Substitutions in an antibody Fv against a putative Fis-like DNA-binding protein

The target, a putative Fis-like DNA-binding protein: MTERNLLSSERSSHLSGTLADPSDSAQPQPLREAVEMAMRRYFEHLDGSQTTDLYAMVMAEVEAPLLACVMEHTDGNQTRAADVLGLNRGTLRKKLKLYGLIESDAP

The starting antibody Fv: VH: EVQLVQSGAEVKKPGESLKISCKGSGYSSTSNLIGWVRQMPGKGLEWMGIINLKFSVKRYSPSFQGQVTISADKSISTAYLQWSSLKASDTAMYYCARAASGPRPLDFWGQGTLVTVSS VL: DIVMTQSPDSLAVSLGERATINCKSSQSVYNDELGLNLLAWYQQKPGQPPKLLIYWASIRASGVPDRFSGSGSGTDFTLTISSLQAEDVAVYYCQQSLEGRSTFGQGTKVEIK

Computed backbone of the complex, before any changes:
């Protein structure tokens, strides 16, 4: 599972519908299909429990690796990362602190 | 399967230095955090701090800030907890534990390293 | 620093009966950016490391029996064991992880009456 795979997918599609997904497949899989498969698996294994926080759970699970990968790609440069993500720099910093990707200002 | 293997028990005298380790395996190397937890004999759990293995971003409990050093060597998926000068009050069990991301809990725990500091 | 206070400190419950442990935080552990309460519950049996039971207040960790459940929000949280088994004798800890720094409650010892 290398970042070269993501770069290759990005060159070929610019995220228009294809990302390399090396987890369970020998073939590239669009991000939308990977998410759908994960959600189908989640609901298949739901043990009769009710959840009201599903949106929050899914977004946190997706956001964590997204931010980590972009920070690695930009060698920790927050300004470049904000540009790549298309986010306000202040918004990005708040998220990065949340996910433990940059140091907190608290003592 | 995720596994965390800690270095062996230590018997030390006050004033000595010590560095204990926590080696992880069975998870991706992208964005795991390793936390350190102290448990003094007969007492509860105390969160000491946490480090992101990839980026070496770390945070300490105020109670432990300046008392220990948390560090990592990402090339071998290992986190460290270090004292420059041990005290008898540092006698405790020390656990490491993994979080898959900042908001995620400590879902896999090491076996613990018993540190005994006595004159 | 967010103080986590558990009640009771110890609890004796008959086999098959319900055990209820409360955890109160000195301030809300709800994270607005995520929309989640950053609260977890751990079980520690004698001579063993802690084991994760519940996270984000109510989500059961993989492999944890469904007799364990978590509820609550903001500052007040509850761990419930619907039908206590012999293997559930342990100390239980709540933990908050708001703002990337964490604190544990003092622990609640559960015994068989």
């Amino acid at each position: 599972m290398t970042e070269r795979n993501l770069l290759s997918s990005e060159r070929s599609s610019h995220l228009s519908g294809t990302l390399a997904d090396p987890s369970d497949s020998a073939q590239p899989q669009p991000l939308r299909e990977a998410v759908e498969m994960a959600m189908r698996r989640y609901f298949e294994h739901l043990d009769g429990s009710q959840t009201t926080d599903l949106y929050a759970m899914v977004m946190a699970e997706v956001e964590a690796p997204l931010l980590a990968c972009v920070m690695e790609h930009t060698d920790g440069n927050q300004t470049r990362a904000a540009d790549v993500l298309g986010l306000n720099r202040g918004t990005l910093r708040k998220k990065l602190k949340l996910y433990g990707l940059i140091e907190s200002d608290a003592p | 399967e995720v596994q965390l293997v800690q270095s062996g028990a230590e018997v030390k005298k006050p004033g000595e230095s010590l560095k204990i380790s926590c080696k992880g395996s069975g998870y991706s190397s992208t964005s795991n955090l390793i936390g350190w937890v102290r448990q003094m004999p007969g007492k509860g759990l105390e969160w000491m701090g946490i480090i992101n293995l990839k980026f070496s971003v770390k945070r300490y409990s105020p109670s432990f800030q300046g008392q220990v050093t948390i560090s990592a060597d990402k090339s071998i998926s290992t986190a460290y907890l270090q004292w420059s000068s041990l005290k008898a009050s540092d006698t405790a069990m020390y656990y490491c534990a993994r979080a898959a991301s900042g908001p995620r809990p400590l879902d896999f725990w090491g076996q613990g390293t018993l540190v005994t500091v006595s004159s | 620093d967010i103080v986590m206070t558990q009640s009771p400190d110890s609890l004796a419950v008959s086999l098959g009966e319900r055990a209820t442990i409360n955890c109160k935080s000195s301030q809300s552990v709800y994270n607005d950016e995520l929309g989640l309460n950053l609260l977890a519950w751990y079980q520690q049996k004698p001579g063993q490391p802690p084991k994760l039971l519940i996270y984000w207040a109510s989500i059961r960790a993989s492999g944890v029996p469904d007799r364990f459940s978590g509820s609550g929000s903001g500052t007040d949280f509850t761990l419930t064991i619907s039908s206590l088994q012999a293997e559930d004798v342990a100390v239980y800890y709540c933990q908050q992880s708001l703002e990337g720094r964490s604190t544990f409650g003092q622990g609640t010892k559960v015994e068989i009456k």

Antibody residues are marked heavy or light and numbered sequentially along each chain. All structures and changes in binding described here are computed, and none has been checked by experiment.

The site on the target includes a helical surface running from Ala56 to Glu72, a second helical patch around Leu98 and Tyr99, and the loop that follows from Gly100. At the start, CDR-H2 lies against that loop and target Glu72, CDR-H3 meets target Glu61, Leu98 and Tyr99, and the light chain covers target Ala56, Met57 and Ala60. Each variant is compared with the parent sequence, meaning the best design so far.

How would tryptophan in place of heavy Gly102 change the interaction with the target?

Prediction: It would likely weaken it, so glycine stays. This CDR-H3 glycine only grazes target Leu98 and Tyr99, whereas tryptophan rests against both. However, heavy Pro103 loses target Leu98, heavy Arg59 loses target Ser104, and the salt bridge from light Glu33 to target Lys95 breaks. The large ring may make its contacts by displacing others.

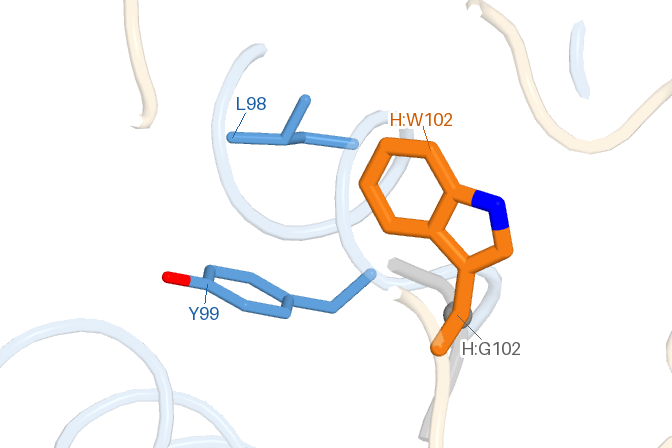
Tryptophan in place of heavy Gly102 beside target Leu98 and Tyr99, with the old residue gray, the new one orange and the target's residues blue. Each close-up shows one of several predicted models, with close polar atoms joined by dashes; only those that persist from model to model count as bonds in the text.

Do threonine in place of light Gly35 and valine in place of light Ile59 together damage binding?

Prediction: They don't; modeled binding is stable, and neither is adopted. In CDR-L1, threonine remains as marginal to target Asp53 and Ala56 as glycine is. In CDR-L2, the slightly smaller valine preserves the hydrophobic contact with target Met57. Heavy Arg59 slips off target Ser104 at no evident cost.

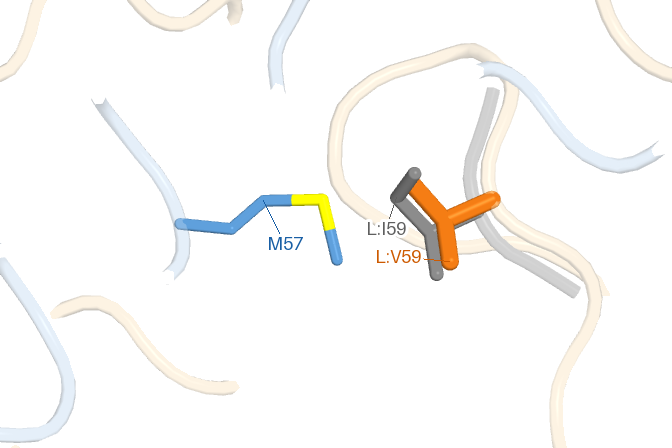
Valine in place of light Ile59, with target Met57.

Would you expect arginine in place of heavy Leu33 to destabilize the complex?

Prediction: Yes, the complex is likely destabilized, and leucine is retained. The CDR-H1 leucine brushes target Tyr99 and Gly100, while arginine finds no lasting partner. Heavy Arg59 also loses its hydrogen bonds to the backbone of target Lys97 and Ile102, along with its contact with Ser104. A long, charged side chain here seems to disturb those interactions.

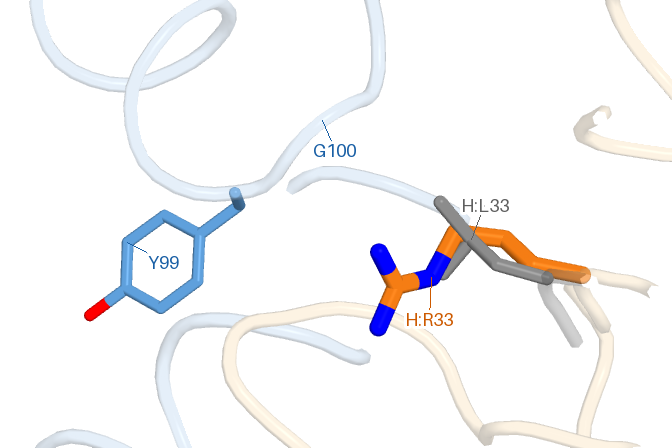
Arginine in place of heavy Leu33, with target Tyr99 and Gly100.

Would dropping the variant with aspartate in place of heavy Ser31 mean missing a better binder?

Prediction: No, it is expected to bind about the same, and the parent sequence stands. This CDR-H1 serine skims target Ala68, and aspartate adds only glancing contacts with target Tyr99 and Leu101. Light Leu36 loses touch with target Asp53. The new charge is probably too peripheral to matter.

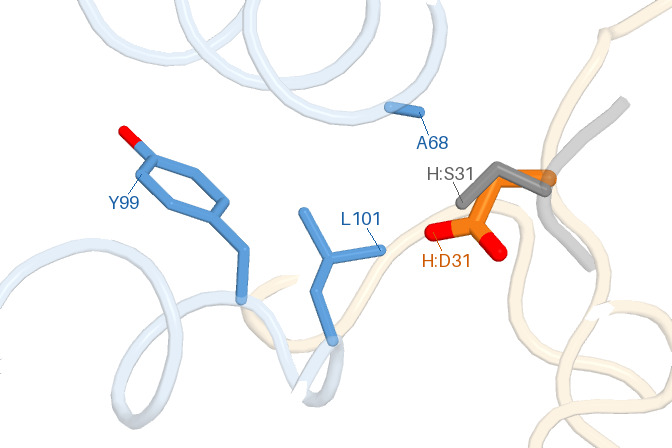
Aspartate in place of heavy Ser31, with target Ala68, Tyr99 and Leu101.

If the parent sequence acquires lysines in place of heavy Gly102 and heavy Pro103, which way does binding move?

Prediction: Sharply downward, most likely, and both are discarded. In the parent sequence, proline sits against target Leu98 and Tyr99, with glycine at their edge. The variant cannot be placed reliably on the target, so its contacts are unknown. Two positive charges plausibly suit this largely nonpolar patch poorly, though neither substitution can be blamed alone.

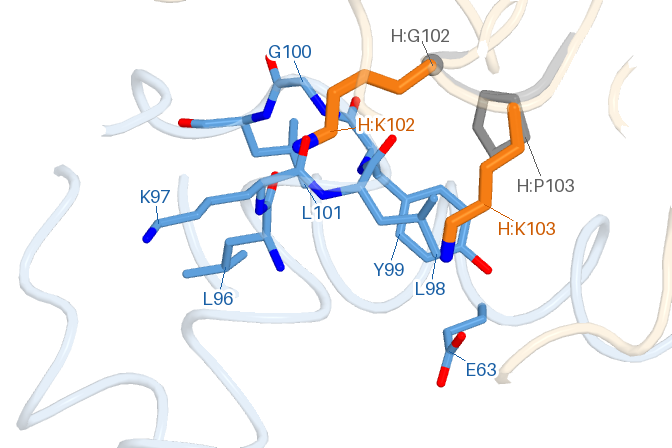
Lysines in place of heavy Gly102 and Pro103, laid onto the parent sequence's pose, with target residues including Leu98, Tyr99 and Gly100.

How would isoleucine in place of light Leu34 change the interaction?

Prediction: It would likely strengthen it, and this variant becomes the parent sequence. The CDR-L1 leucine touches target Ala60 and Leu98. Isoleucine keeps only Leu98, which light Asn31 now also reaches. Branching closer to the backbone may shift the loop, but the contacts do not clearly explain the gain.

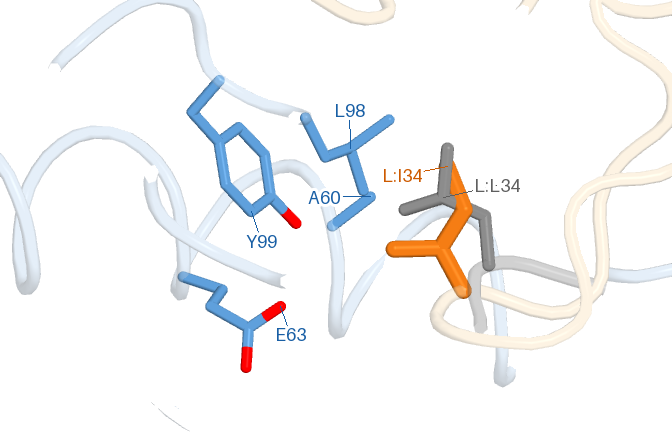
Isoleucine in place of light Leu34, with target Ala60, Glu63, Leu98 and Tyr99.

Do leucine in place of light Asn31 and isoleucine in place of light Trp56 together damage binding?

Prediction: They do; modeled binding suffers badly, and neither is kept. In the parent sequence, the CDR-L1 asparagine meets target Leu98 and the CDR-L2 tryptophan lies against target Met57. The variant yields no trustworthy bound arrangement. Losing a broad aromatic face beside methionine could be costly, but the two substitutions are not tested separately.

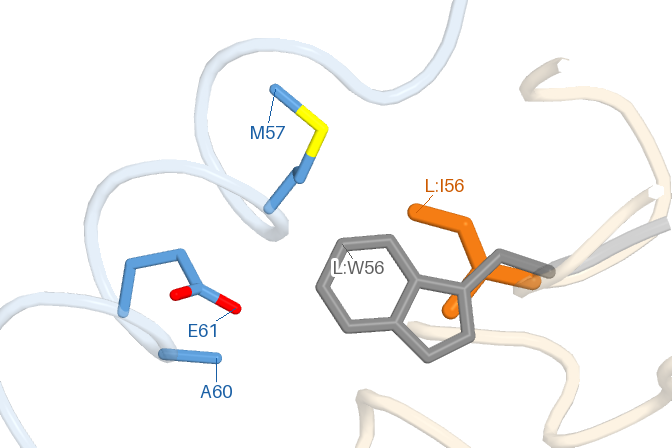
Isoleucine in place of light Trp56, with target Met57, Ala60 and Glu61.

Would you expect alanine in place of heavy Val57 to destabilize the complex?

Prediction: No, the complex is likely stabilized, and alanine is carried forward. This CDR-H2 valine contacts the target loop from Gly100 through Glu103, while alanine touches just Ile102 and Glu103. Heavy Gly102 gains a backbone-to-backbone hydrogen bond with target Tyr99, although packing is lost between heavy Arg104 and target Glu61 and between light Asn31 and target Leu98. The smaller side chain may let the backbones settle into a better fit.

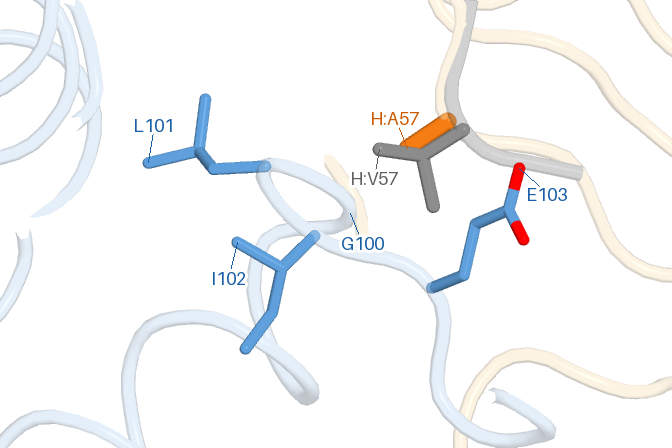
Alanine in place of heavy Val57, with target Gly100, Leu101, Ile102 and Glu103.

Would passing over valine in place of heavy Pro103 mean missing a better binder?

Prediction: Yes, it is expected to bind better, and it joins the parent sequence. Both residues rest on target Leu98 and Tyr99. The new contacts arise elsewhere, as light Leu36 reaches target Met57 and light Trp56 reaches target Glu61. Valine keeps the position nonpolar while lifting proline's backbone constraint, which may help the light chain seat itself.

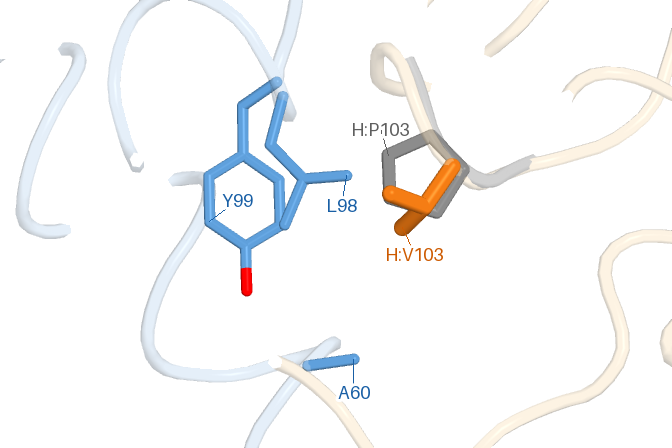
Valine in place of heavy Pro103, with target Ala60, Leu98 and Tyr99.

Suppose the parent sequence acquires glutamine in place of light Leu36. Which way does binding move?

Prediction: Downward, most likely, so leucine remains. This CDR-L1 leucine spans target Asp53, Ala56 and Met57, whereas glutamine merely grazes Asp53. Light Trp56 loses target Glu61 and light Ile59 loses target Met57. New contacts from heavy Thr30 to target Pro65 and from light Glu33 to target Lys94 apparently do not compensate. A polar amide seems a poor match for the alanine and methionine surface.

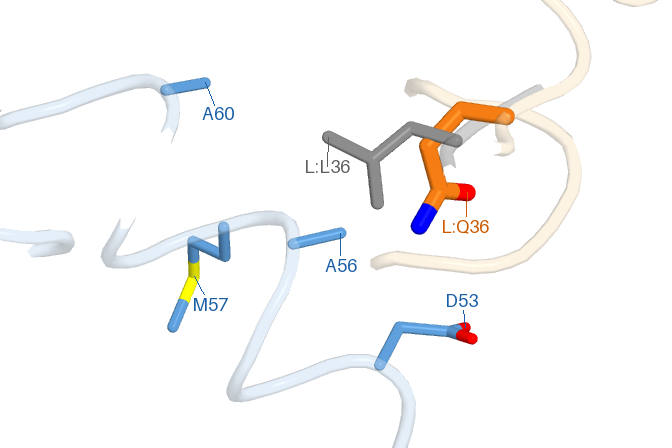
Glutamine in place of light Leu36, with target Asp53, Ala56, Met57 and Ala60.

How would proline in place of heavy Thr30 change the interaction?

Prediction: It likely wouldn't change it, and the parent sequence stays as it is. This CDR-H1 threonine hardly reaches target Glu72, while the proline ring lies against target Pro65, Ala68 and Cys69. The added contact brings no clear predicted benefit.

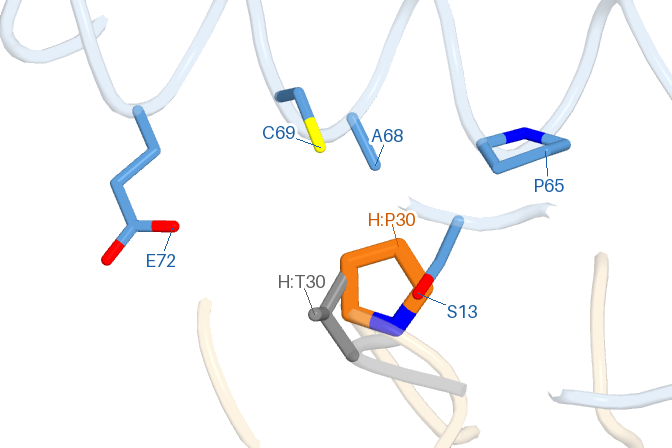
Proline in place of heavy Thr30, with target residues including Pro65, Ala68, Cys69 and Glu72.

Does histidine in place of heavy Lys54 damage binding?

Prediction: It doesn't; modeled binding holds steady, and the parent sequence is unchanged. Histidine maintains this CDR-H2 contact with target Glu72 but gives up lysine's salt bridge. Heavy Asn52 loses its hydrogen bond to the backbone of target Gly100, and light Glu33 leaves target Leu98. New packing of heavy Ser31 against target Ala64 and heavy Leu33 against target Gly100 may offset those losses.

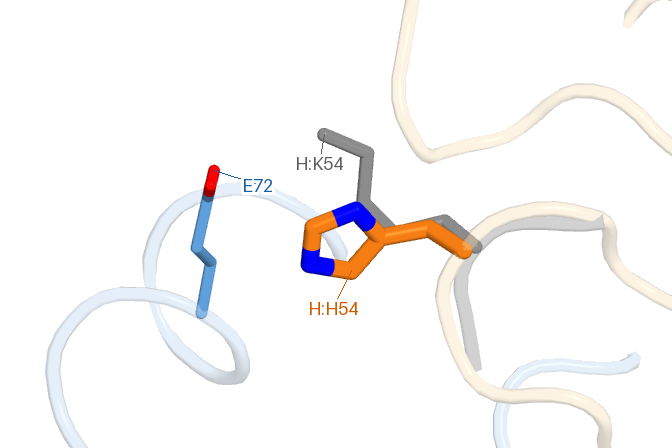
Histidine in place of heavy Lys54, with target Glu72.

Would leaving out the variant with isoleucine in place of light Arg101 mean missing a better binder?

Prediction: No, it is expected to bind about the same, and arginine stays. This CDR-L3 arginine leans on Pro107, the target's terminal residue, while isoleucine makes no persistent contact. Chain ends are often mobile, which may be why the contact counts for little.

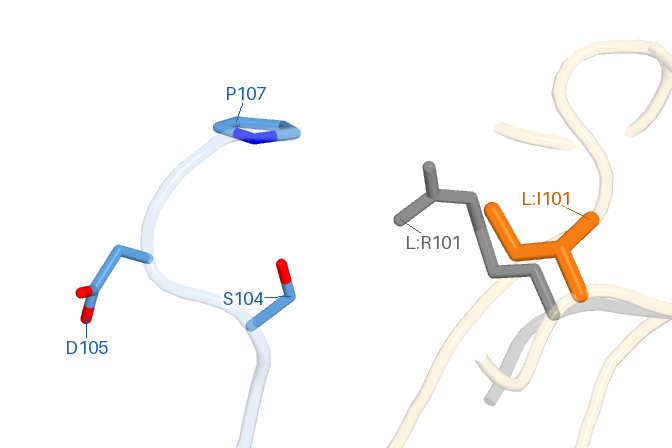
Isoleucine in place of light Arg101, with target Ser104, Asp105 and Pro107.

If the parent sequence acquires both proline in place of heavy Thr30 and histidine in place of heavy Lys54, which way does binding move?

Prediction: Upward, most likely, and both are carried forward. Where threonine only skims target Glu72, proline fits against Ala68, Cys69 and Glu72. Histidine also meets that glutamate, without lysine's salt bridge. Heavy Leu33 gains target Gly100 and light Glu33 gains target Lys94, while heavy Asn52 loses its hydrogen bond to target Gly100 and heavy Phe55 loses target Ala68. Each substitution is about neutral alone, so the benefit appears to need both, perhaps through a shared fit around target Glu72.

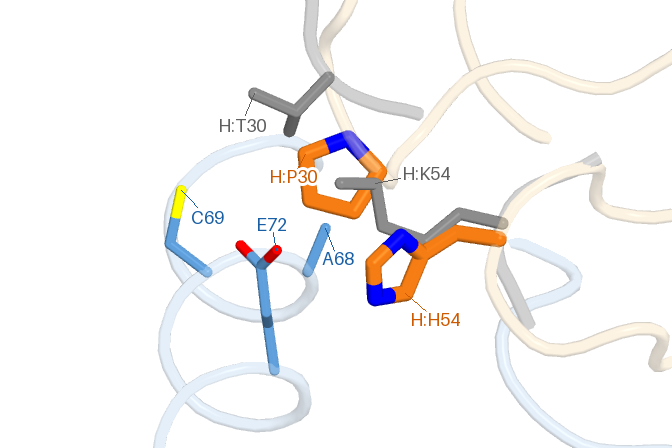
Proline in place of heavy Thr30 and histidine in place of heavy Lys54, with target Ala68, Cys69 and Glu72.

How would methionine in place of light Leu36 change the interaction?

Prediction: It would likely weaken it, so leucine is kept. Leucine here covers target Ala56 and Met57, while methionine covers Asp53 and Ala56. Light Trp56 trades target Glu61 for Ala60, and light Ile59 loses target Met57. Glutamine causes similar losses, which suggests that leucine's branched shape matters as well as its hydrophobicity.

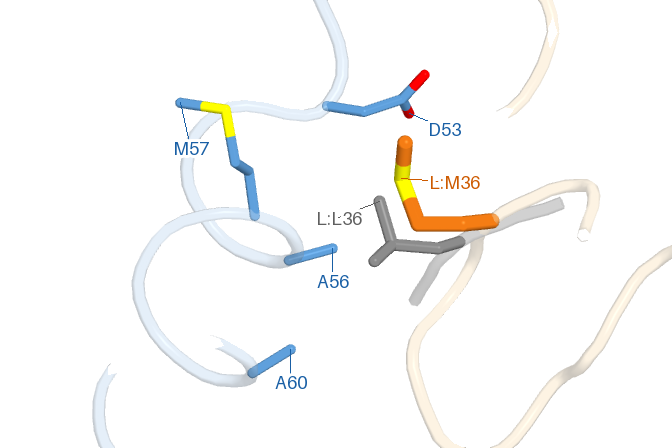
Methionine in place of light Leu36, with target Asp53, Ala56, Met57 and Ala60.

Does leucine in place of light Ile34, a return to the starting residue, damage binding?

Prediction: It doesn't; modeled binding is about the same, and isoleucine stays. In this parent sequence, isoleucine only brushes target Ala56, Leu98 and Tyr99. Leucine settles against target Leu98, while light Leu36 gains target Asp53 and light Trp56 gains target Ala60. Isoleucine's earlier advantage seems to depend on the surrounding sequence.

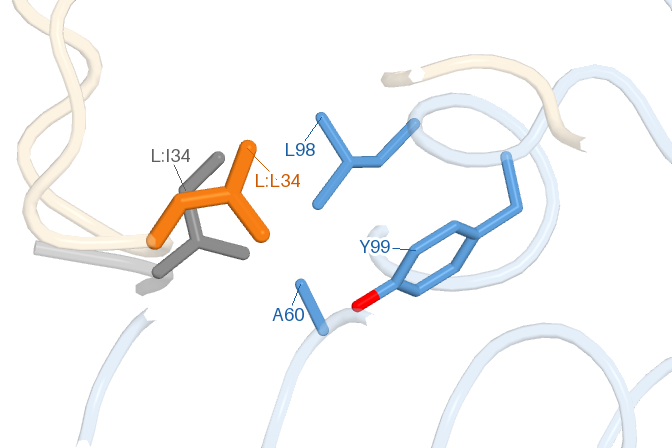
Leucine in place of light Ile34, with target Ala60, Leu98 and Tyr99.

The best design overall carries heavy Pro30, His54, Ala57 and Val103 together with light Ile34. It is predicted to bind far better than the starting antibody, and its interface is modeled with confidence.

Its sequence: VH: EVQLVQSGAEVKKPGESLKISCKGSGYSSPSNLIGWVRQMPGKGLEWMGIINLHFSAKRYSPSFQGQVTISADKSISTAYLQWSSLKASDTAMYYCARAASGVRPLDFWGQGTLVTVSS VL: DIVMTQSPDSLAVSLGERATINCKSSQSVYNDEIGLNLLAWYQQKPGQPPKLLIYWASIRASGVPDRFSGSGSGTDFTLTISSLQAEDVAVYYCQQSLEGRSTFGQGTKVEIK

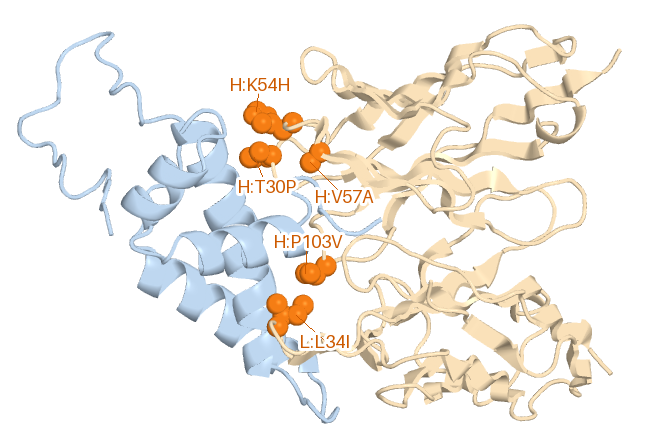
The whole final complex, with the target pale blue, the antibody pale orange and the side chains that differ from the start as orange spheres.

For this target, the predictions favor compact, uncharged residues facing Leu98 and Tyr99: valine at heavy 103 for packing, and glycine at heavy 102, whose backbone bonds to the tyrosine's. Around target Met57, they favor the hydrophobic group of light Leu36, Trp56 and Ile59, with valine apparently tolerated at light 59. Along the target loop they prefer a small alanine at heavy 57, near heavy Arg59 and its hydrogen bonds to the target backbone. Around target Glu72 they favor heavy Pro30 and His54 as a pair. The aromatic heavy Phe55 against target Met71 and Leu101, and the salt bridge from heavy Arg104 to target Glu61, appear in both the starting and final designs, though no variant tests them.

The predictions argue against tryptophan at heavy 102, paired lysines at heavy 102 and 103, arginine at heavy 33, glutamine or methionine at light 36, and the combination of leucine at light 31 with isoleucine at light 56. They favor side chains that let neighboring residues fit well, even when the new side chain touches less of the target itself.